The target is a DUF4178 domain-containing protein from Nonomuraea.

Target sequence: MAAPVIAPGHAGTDYTDPRTIQVGDRIDVQGSPARVLGAMHVSWQGTQWIEYLLRDGSRRLQWLSVEVLDGDPPHLEVLLWTDVPTQGMVPAKSMLIMEGVEFFPIERGTAAFRSEGDTGNPDRGLLDFADYRASDGRLLSFERIQGRSWTACYAQPLPPGSISIVRRAT

Starting minibinder sequence: MSEELIDSFDIEADGHEFTVEVYRAERPPEDSDDGDELEEVFRVRFEAPDSGNFRMSIIPDVDDEEDLEEYLENLRSALEFLLQ

In silico complex, binder last:
Amino acid sequence: MAAPVIAPGHAGTDYTDPRTIQVGDRIDVQGSPARVLGAMHVSWQGTQWIEYLLRDGSRRLQWLSVEVLDGDPPHLEVLLWTDVPTQGMVPAKSMLIMEGVEFFPIERGTAAFRSEGDTGNPDRGLLDFADYRASDGRLLSFERIQGRSWTACYAQPLPPGSISIVRRAT
Amino acid sequence: MSEELIDSFDIEADGHEFTVEVYRAERPPEDSDDGDELEEVFRVRFEAPDSGNFRMSIIPDVDDEEDLEEYLENLRSALEFLLQ
């Protein structure tokens, strides 16, 4: 699945390249305001992506990820992550059931990260991940920073134009 | 005390030399319903003494030594990223 080619946008427009988000920016995500508290820069097998920690107007925290996907032309995948209560569940190497839905493994590994701003994570380290997809296309990801418990999130893909930068940090 | 050192080597990343040690160990599965069952795991420890404070110990999510070798090969690019 490929998103349209992303064109450069004006500051504060719908076509802001989300890779230009900086810690401290105020952004809109599908019309909802958020503050960017921190960023994790992640590297896996030579591919890099960015995860931004957002705080919305209700002070709820959410992660936003931005990755360049291969294609002709290349495009961005922008995902908004929603926490899933795991209660100690760990990612199975085969199919697993989460909330009554069957999820099948698609990728797992250990990635490197560097953090900036307030992420609640170390400045750098390794994280394990395991990604799964349901037959209806839903994406589930487990992540664990080495030495911590697994956490899990469902992904919500965001269409192009979902992100605008309202105010840049100084 | 069930860790056995099975490999040790140096790698260089971003001008720093890392010593990597690989151990074979046993532990209960994390999601086991049978607390007496043990599974074989690998522990990878790496340290860059000349950088002063970088030490990591991980248990790769791999099944055997062949998978471990692939994991370690991919990890080298990760180490370069960590040291930027």

Nothing here is measured in an assay: all structures and effects on binding are a model's predictions.

## p.Gly52Pro

Would p.Gly52Pro hurt the binder's grip on the target?

No, predicted binding holds steady. Binder position 52 lies in a loop, where neither glycine nor the more rigid proline makes lasting contact with the target. The starting design remains the baseline, on which each variant is built and against which it is judged.

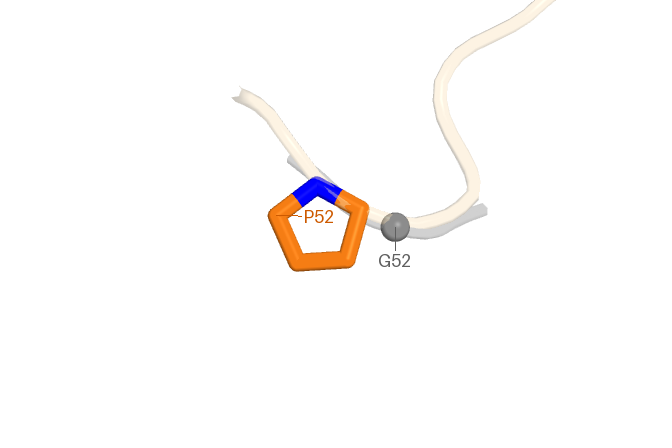
Close-up of p.Gly52Pro, with the old residue gray and the new one orange; target residues, otherwise blue, are too distant to appear. Only one of the repeated predictions is pictured each time, with dashes for its possible hydrogen bonds; the description keeps to bonds found in a majority of the models.

## p.Asn74His

Does the p.Asn74His variant show enhanced affinity over the baseline?

Yes, predicted affinity is enhanced, and the replacement is carried forward. In the binder's helix, both asparagine and histidine rest against target Gln45, though the ring may offer a broader surface. Elsewhere, binder Ile59 and Asp61 gain backbone hydrogen bonds to target Gln146 and Thr110 respectively, while binder Phe46 and Leu82 lose contact with target Leu126. The benefit may come partly from this resettling.

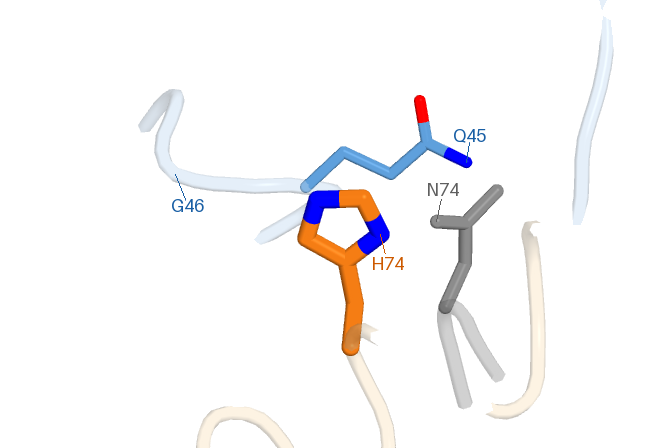
The p.Asn74His replacement beside target Gln45 and Gly46.

## p.Ser2Arg

Is p.Ser2Arg favourable or unfavourable for binding?

Unfavourable, the model predicts, so the baseline stands. Ser2, near the binder's amino terminus, has no stable target contact, yet the arginine variant cannot be placed reliably on the target. The contacts do not explain this result.

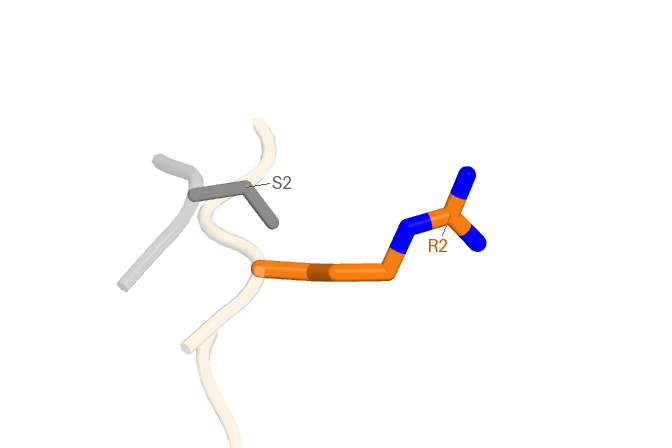
The p.Ser2Arg replacement, with no target residue near enough to draw.

## p.Glu30Lys

Say we put p.Glu30Lys into the binder: gain, loss, or no real change in binding?

A large predicted loss, so glutamate stays. From a binder loop, Glu30 forms a salt bridge with target Arg144. Lysine would bring a positive charge toward that positive arginine, which probably explains why the model finds no convincing bound arrangement.

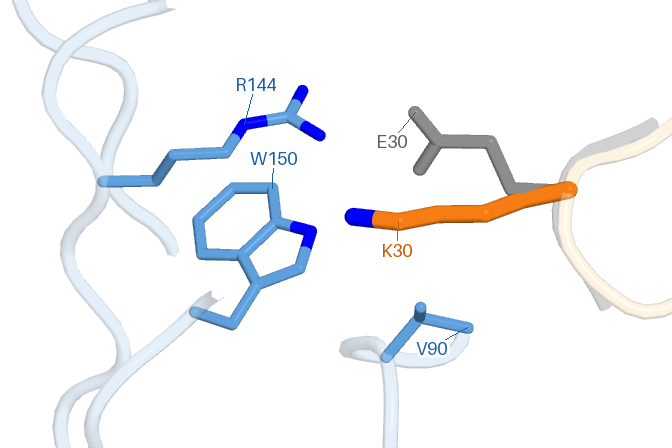
The p.Glu30Lys variant laid onto the earlier design's pose, with target Val90, Arg144 and Trp150.

## p.Ile59Met

What would you expect if the binder carried p.Ile59Met?

Expect weaker binding; the replacement is not kept. Binder loop residue Ile59 makes a backbone hydrogen bond to target Gln146, whereas methionine only grazes that residue. The salt bridge from binder Glu30 to target Arg144 also disappears. Isoleucine's branched side chain may help hold the loop in a shape suited to bonding.

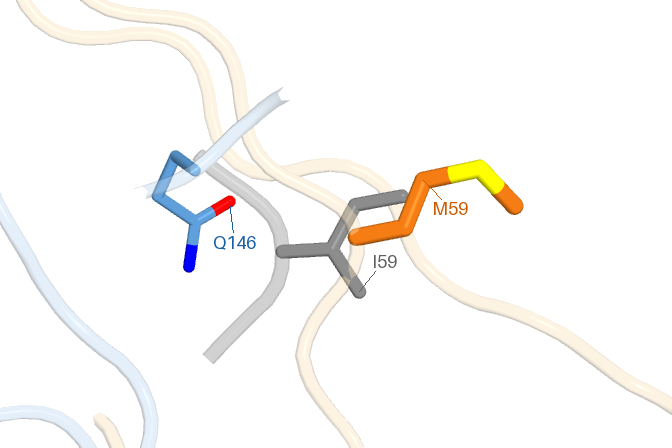
The p.Ile59Met replacement beside target Gln146.

## p.Leu82Glu

Would p.Leu82Glu loosen the binder's hold on the target?

Yes, modelled binding is much weaker, and leucine stays. Near the end of the binder's helix, Leu82 nestles against target Ala112 and Gly125 and makes backbone hydrogen bonds to target Arg114 and Arg124. With glutamate, the binder's placement becomes uncertain. Burying a charge against alanine and glycine is probably costly, even with arginines nearby.

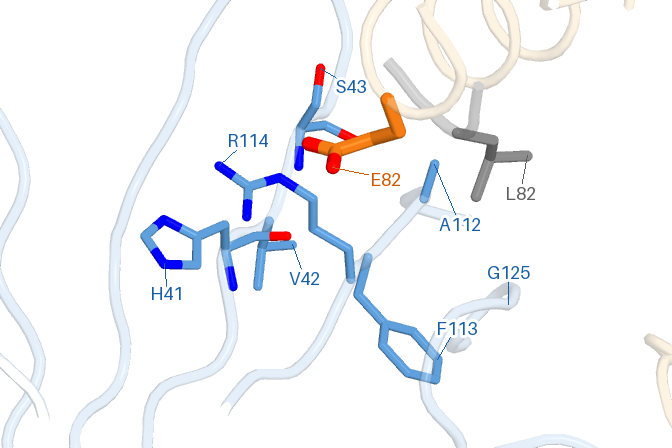
The p.Leu82Glu replacement among target residues including Ala112, Phe113, Arg114 and Gly125.

## p.Ile58Val

Does p.Ile58Val raise affinity above the baseline's?

Yes, computed affinity rises, and valine joins His74 in the baseline. On the binder's fourth strand, both isoleucine and valine lie against target Leu126. Valine keeps the branched, hydrophobic character with one carbon fewer and may fit more comfortably, although the unchanged contact leaves the reason open.

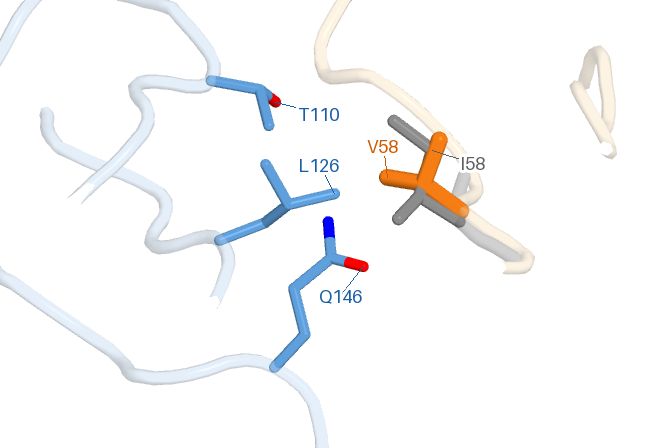
The p.Ile58Val replacement with target Thr110, Leu126 and Gln146.

## p.Tyr71Phe

Is p.Tyr71Phe a favourable or an unfavourable replacement?

Strongly unfavourable for predicted binding, so it is dropped. Tyr71 in the binder's helix leans on target Thr110, whereas phenylalanine merely brushes target Gln45. Binder Val58 shifts from target Leu126 to Thr110, and binder Asp61 loses its salt bridge with target Arg108. New contacts elsewhere do not compensate, suggesting that tyrosine's hydroxyl helps set how the binder sits.

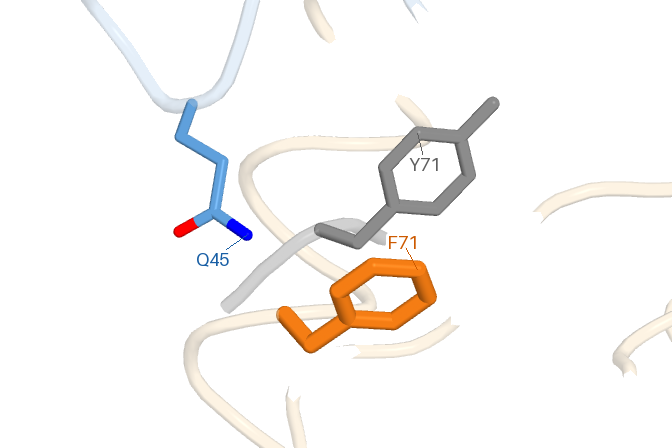
The p.Tyr71Phe replacement near target Gln45, with the old binder laid onto the new pose.

## p.Pro60Ser

Suppose the binder takes on p.Pro60Ser: gain, loss, or no real change?

A large loss in computed binding, so proline stays. Binder loop residue Pro60 hardly reaches target Thr110, while serine forms a hydrogen bond to target Gln146. However, binder Asp61 loses its contacts with target Arg108 and Gly109, and binder Met56 leaves target Leu126. Proline's rigidity probably does more by positioning its neighbours than serine does by bonding.

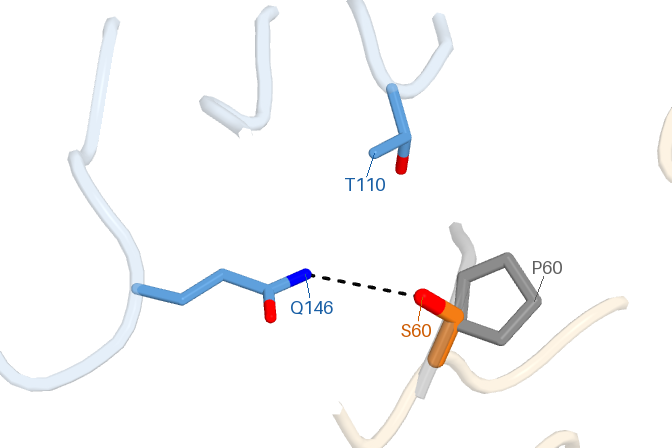
The p.Pro60Ser replacement with target Thr110 and Gln146.

## p.Leu82Phe

What would you expect from p.Leu82Phe?

Expect much weaker binding, leaving the baseline unchanged. Leucine in the binder's helix fits against target Ala112 and Gly125, with a backbone hydrogen bond to target Arg124. The phenylalanine variant has no dependable docking position. Hydrophobicity alone seems insufficient here, and the rigid ring is probably too bulky.

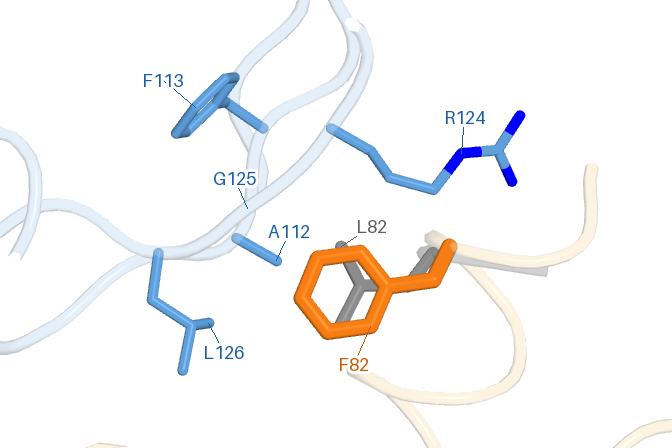
The p.Leu82Phe replacement with target Ala112, Phe113, Arg124, Gly125 and Leu126.

## p.Ile59Ala

Would p.Ile59Ala hurt the binder's grip?

Yes, predicted binding weakens greatly, and isoleucine is retained. The binder loop's backbone hydrogen bond to target Gln146 gives way to glancing contact with target Thr110 and Gln146. Since both long methionine and small alanine lose this bond, isoleucine's branched shape may be what supports the backbone.

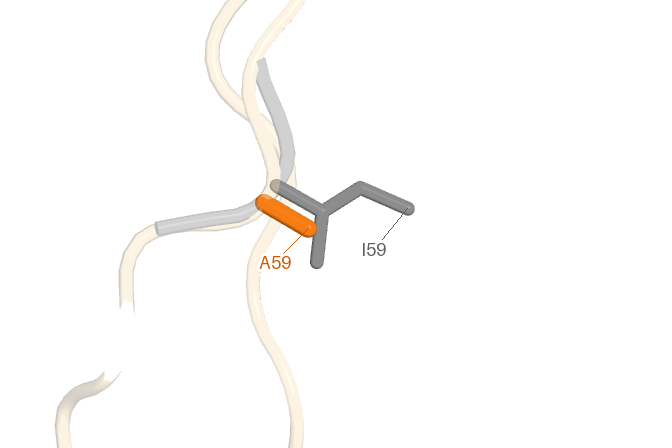
The p.Ile59Ala replacement, with no target residue close enough to draw.

## p.Asp61Asn

Does the p.Asp61Asn variant show greater affinity than the baseline?

Yes, predicted affinity improves, and Asn61 is carried forward with His74 and Val58. In this binder loop, aspartate's salt bridge with target Arg108 becomes a hydrogen bond, while the contact with target Gly109 and the backbone bond to target Thr110 persist. Asparagine also settles against target Arg108 and Asp128 and hydrogen-bonds to the backbone of target Phe129.

A neutral amide can donate hydrogen bonds and probably tolerates the acidic target Asp128 better. Binder Asp63 also switches its salt bridge from target Lys93 to Arg108, so that arginine keeps a charged partner.

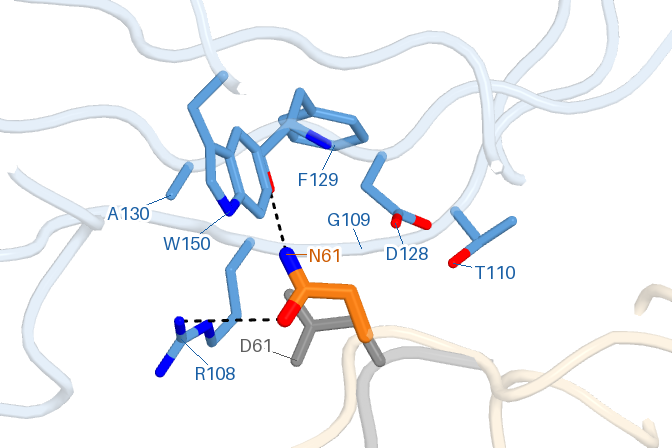
The p.Asp61Asn replacement among target residues including Arg108, Gly109, Thr110, Asp128 and Phe129.

## p.Glu65Ala

Is p.Glu65Ala favourable or unfavourable for binding?

Very unfavourable in the model, so glutamate stays. Neither residue at this binder helix position holds a target contact, but binder Asn61 loses its packing against target Arg108 and Gly109 and its bond to the backbone of target Phe129. Glu65 may act indirectly, steadying the preceding loop.

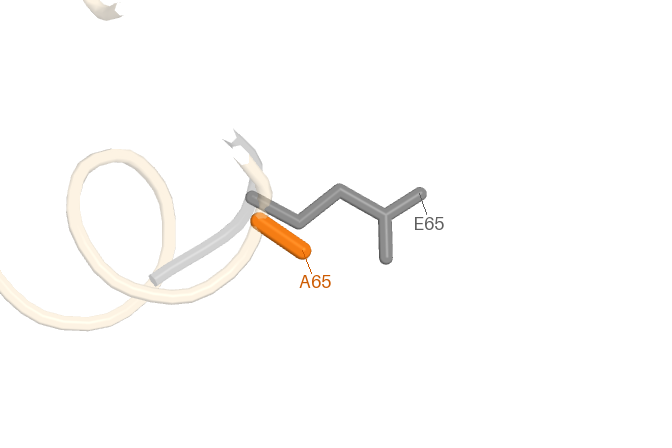
The p.Glu65Ala replacement, with no target residue within drawing distance.

## p.Glu4Thr

Say we introduce p.Glu4Thr: gain, loss, or no real change in binding?

No real change is predicted, and the baseline keeps Glu4. On the binder's first strand, neither glutamate nor threonine engages the target consistently, which fits the neutral result.

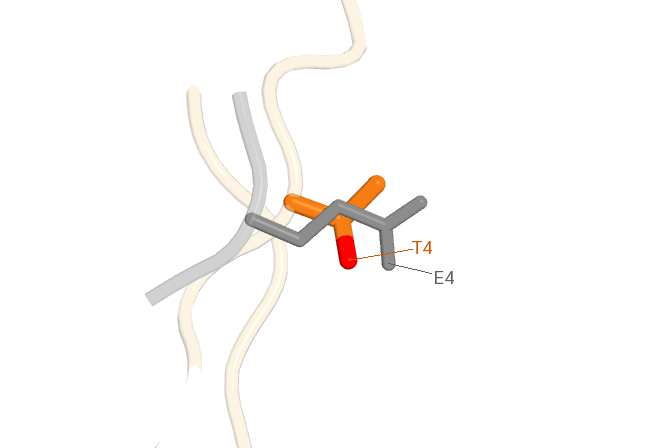
The p.Glu4Thr replacement, with no target residue near enough to show.

## p.Phe9Tyr

What would you expect if p.Phe9Tyr were applied to the binder?

Expect far weaker binding; the variant is set aside. Neither ring, on the binder's first strand, keeps contact with the target. Even so, binder Glu30 parts from target Val90, and binder Asp63 loses its salt bridge with target Arg108. The hydroxyl might disturb the binder's own packing, but the contacts do not establish a cause.

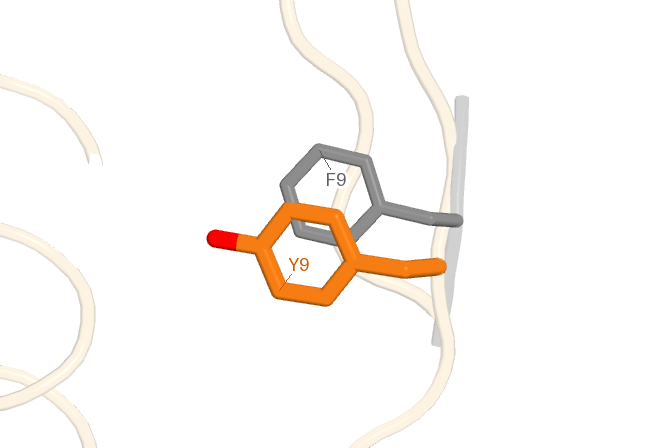
The p.Phe9Tyr replacement, with the old binder laid onto the new pose and no target residue close enough to draw.

## p.Phe81Tyr

Would p.Phe81Tyr weaken the binder's hold?

Yes, severely, according to the prediction, so phenylalanine stays. Phe81 in the binder's helix lies across target His41, Val42, Ser43, Gln48, Ala112, Phe113 and Arg114. Tyrosine keeps all these neighbours and adds a hydrogen bond to the backbone of target His41, so the contacts alone do not explain the loss. Stripping water from the hydroxyl and fitting it in may cost more than the bond returns.

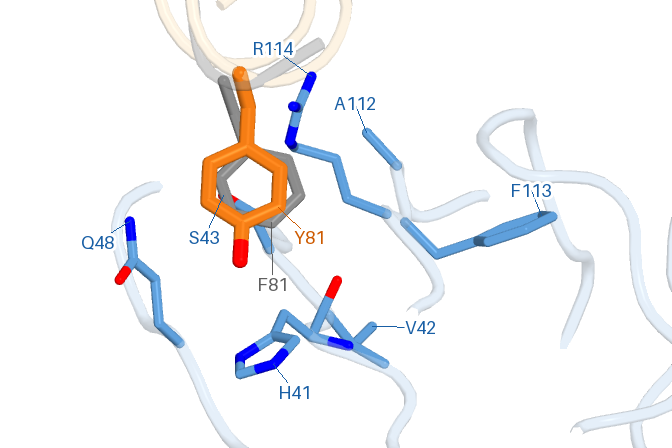
The p.Phe81Tyr replacement among target residues including His41, Ser43, Gln48, Ala112 and Arg114.

## p.Val58Gln

Does p.Val58Gln enhance affinity over the baseline?

No, computed affinity is greatly diminished, and valine is kept. Val58 on the binder's fourth strand meets target Leu126, while the glutamine variant yields no trustworthy complex. A longer, polar side chain probably suits that hydrophobic partner less well than valine or isoleucine.

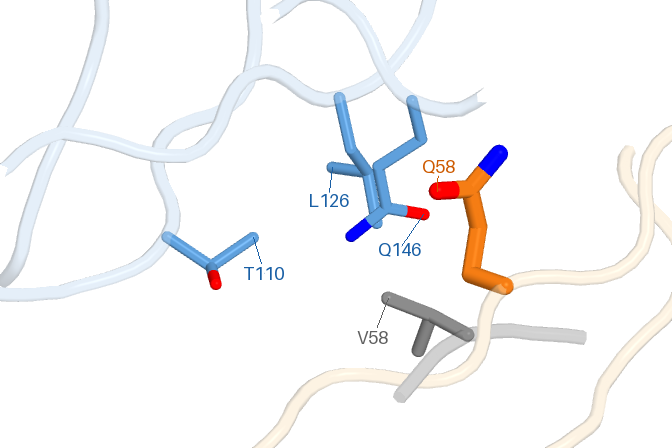
The p.Val58Gln replacement with target Thr110, Leu126 and Gln146.

## p.Asn61Leu

Is p.Asn61Leu favourable or unfavourable?

Highly unfavourable for predicted binding, so asparagine stays. From its binder loop, Asn61 hydrogen-bonds with target Arg108, Thr110 and Phe129. Leucine maintains no target contact, and binder Met56 also loses target Leu126. Although similar in size, leucine's side chain cannot form hydrogen bonds, which suggests that this site needs polarity.

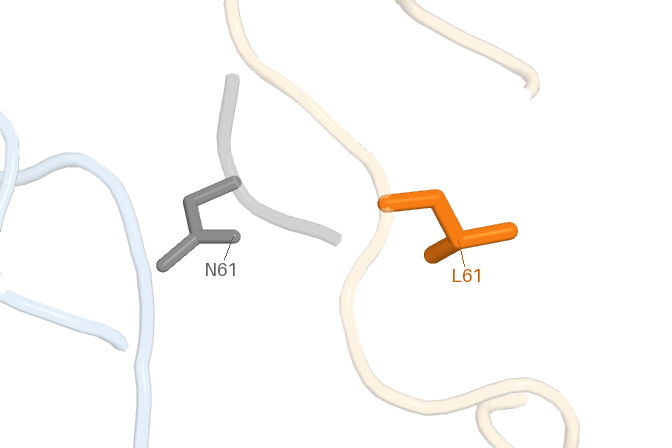
The p.Asn61Leu replacement, with the old binder laid onto the new pose and no target residue near enough to draw.

## What does this target want from a binder?

The best design combines p.Ile58Val, p.Asp61Asn and p.Asn74His, and is predicted to bind far better than the starting design.

Its sequence: MSEELIDSFDIEADGHEFTVEVYRAERPPEDSDDGDELEEVFRVRFEAPDSGNFRMSVIPNVDDEEDLEEYLEHLRSALEFLLQ

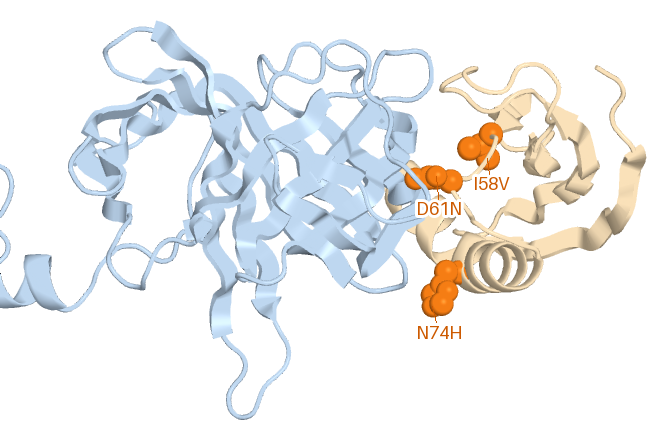
The whole final complex, with the target pale blue, the binder pale orange and the side chains that differ from the start as orange spheres.

Along the binder's helix, the predictions favour phenylalanine at 81 on the target strands around His41 and Phe113, leucine at 82 against target Ala112 and Gly125, tyrosine at 71 against target Thr110, and histidine at 74 beside target Gln45. On the binder's fourth strand, they favour compact, hydrophobic Val58, which shares target Leu126 with binder Met56.

In the binder's loops, they favour a neutral amide at 61, between target Arg108 and Asp128, and an acidic side chain at 30, where glutamate pairs with target Arg144 and hydrogen-bonds to target Trp150. Binder Asp63 supplies a salt bridge to target Arg108.

The predictions argue against a positive charge at binder position 30, glutamine at 58, leucine at 61, a charge or an aromatic ring at 82, adding a hydroxyl at 81 and removing one at 71. They also favour keeping binder Ser2, Phe9, Ile59, Pro60 and Glu65, whose replacements weaken modelled binding even though these side chains have little direct contact with the target.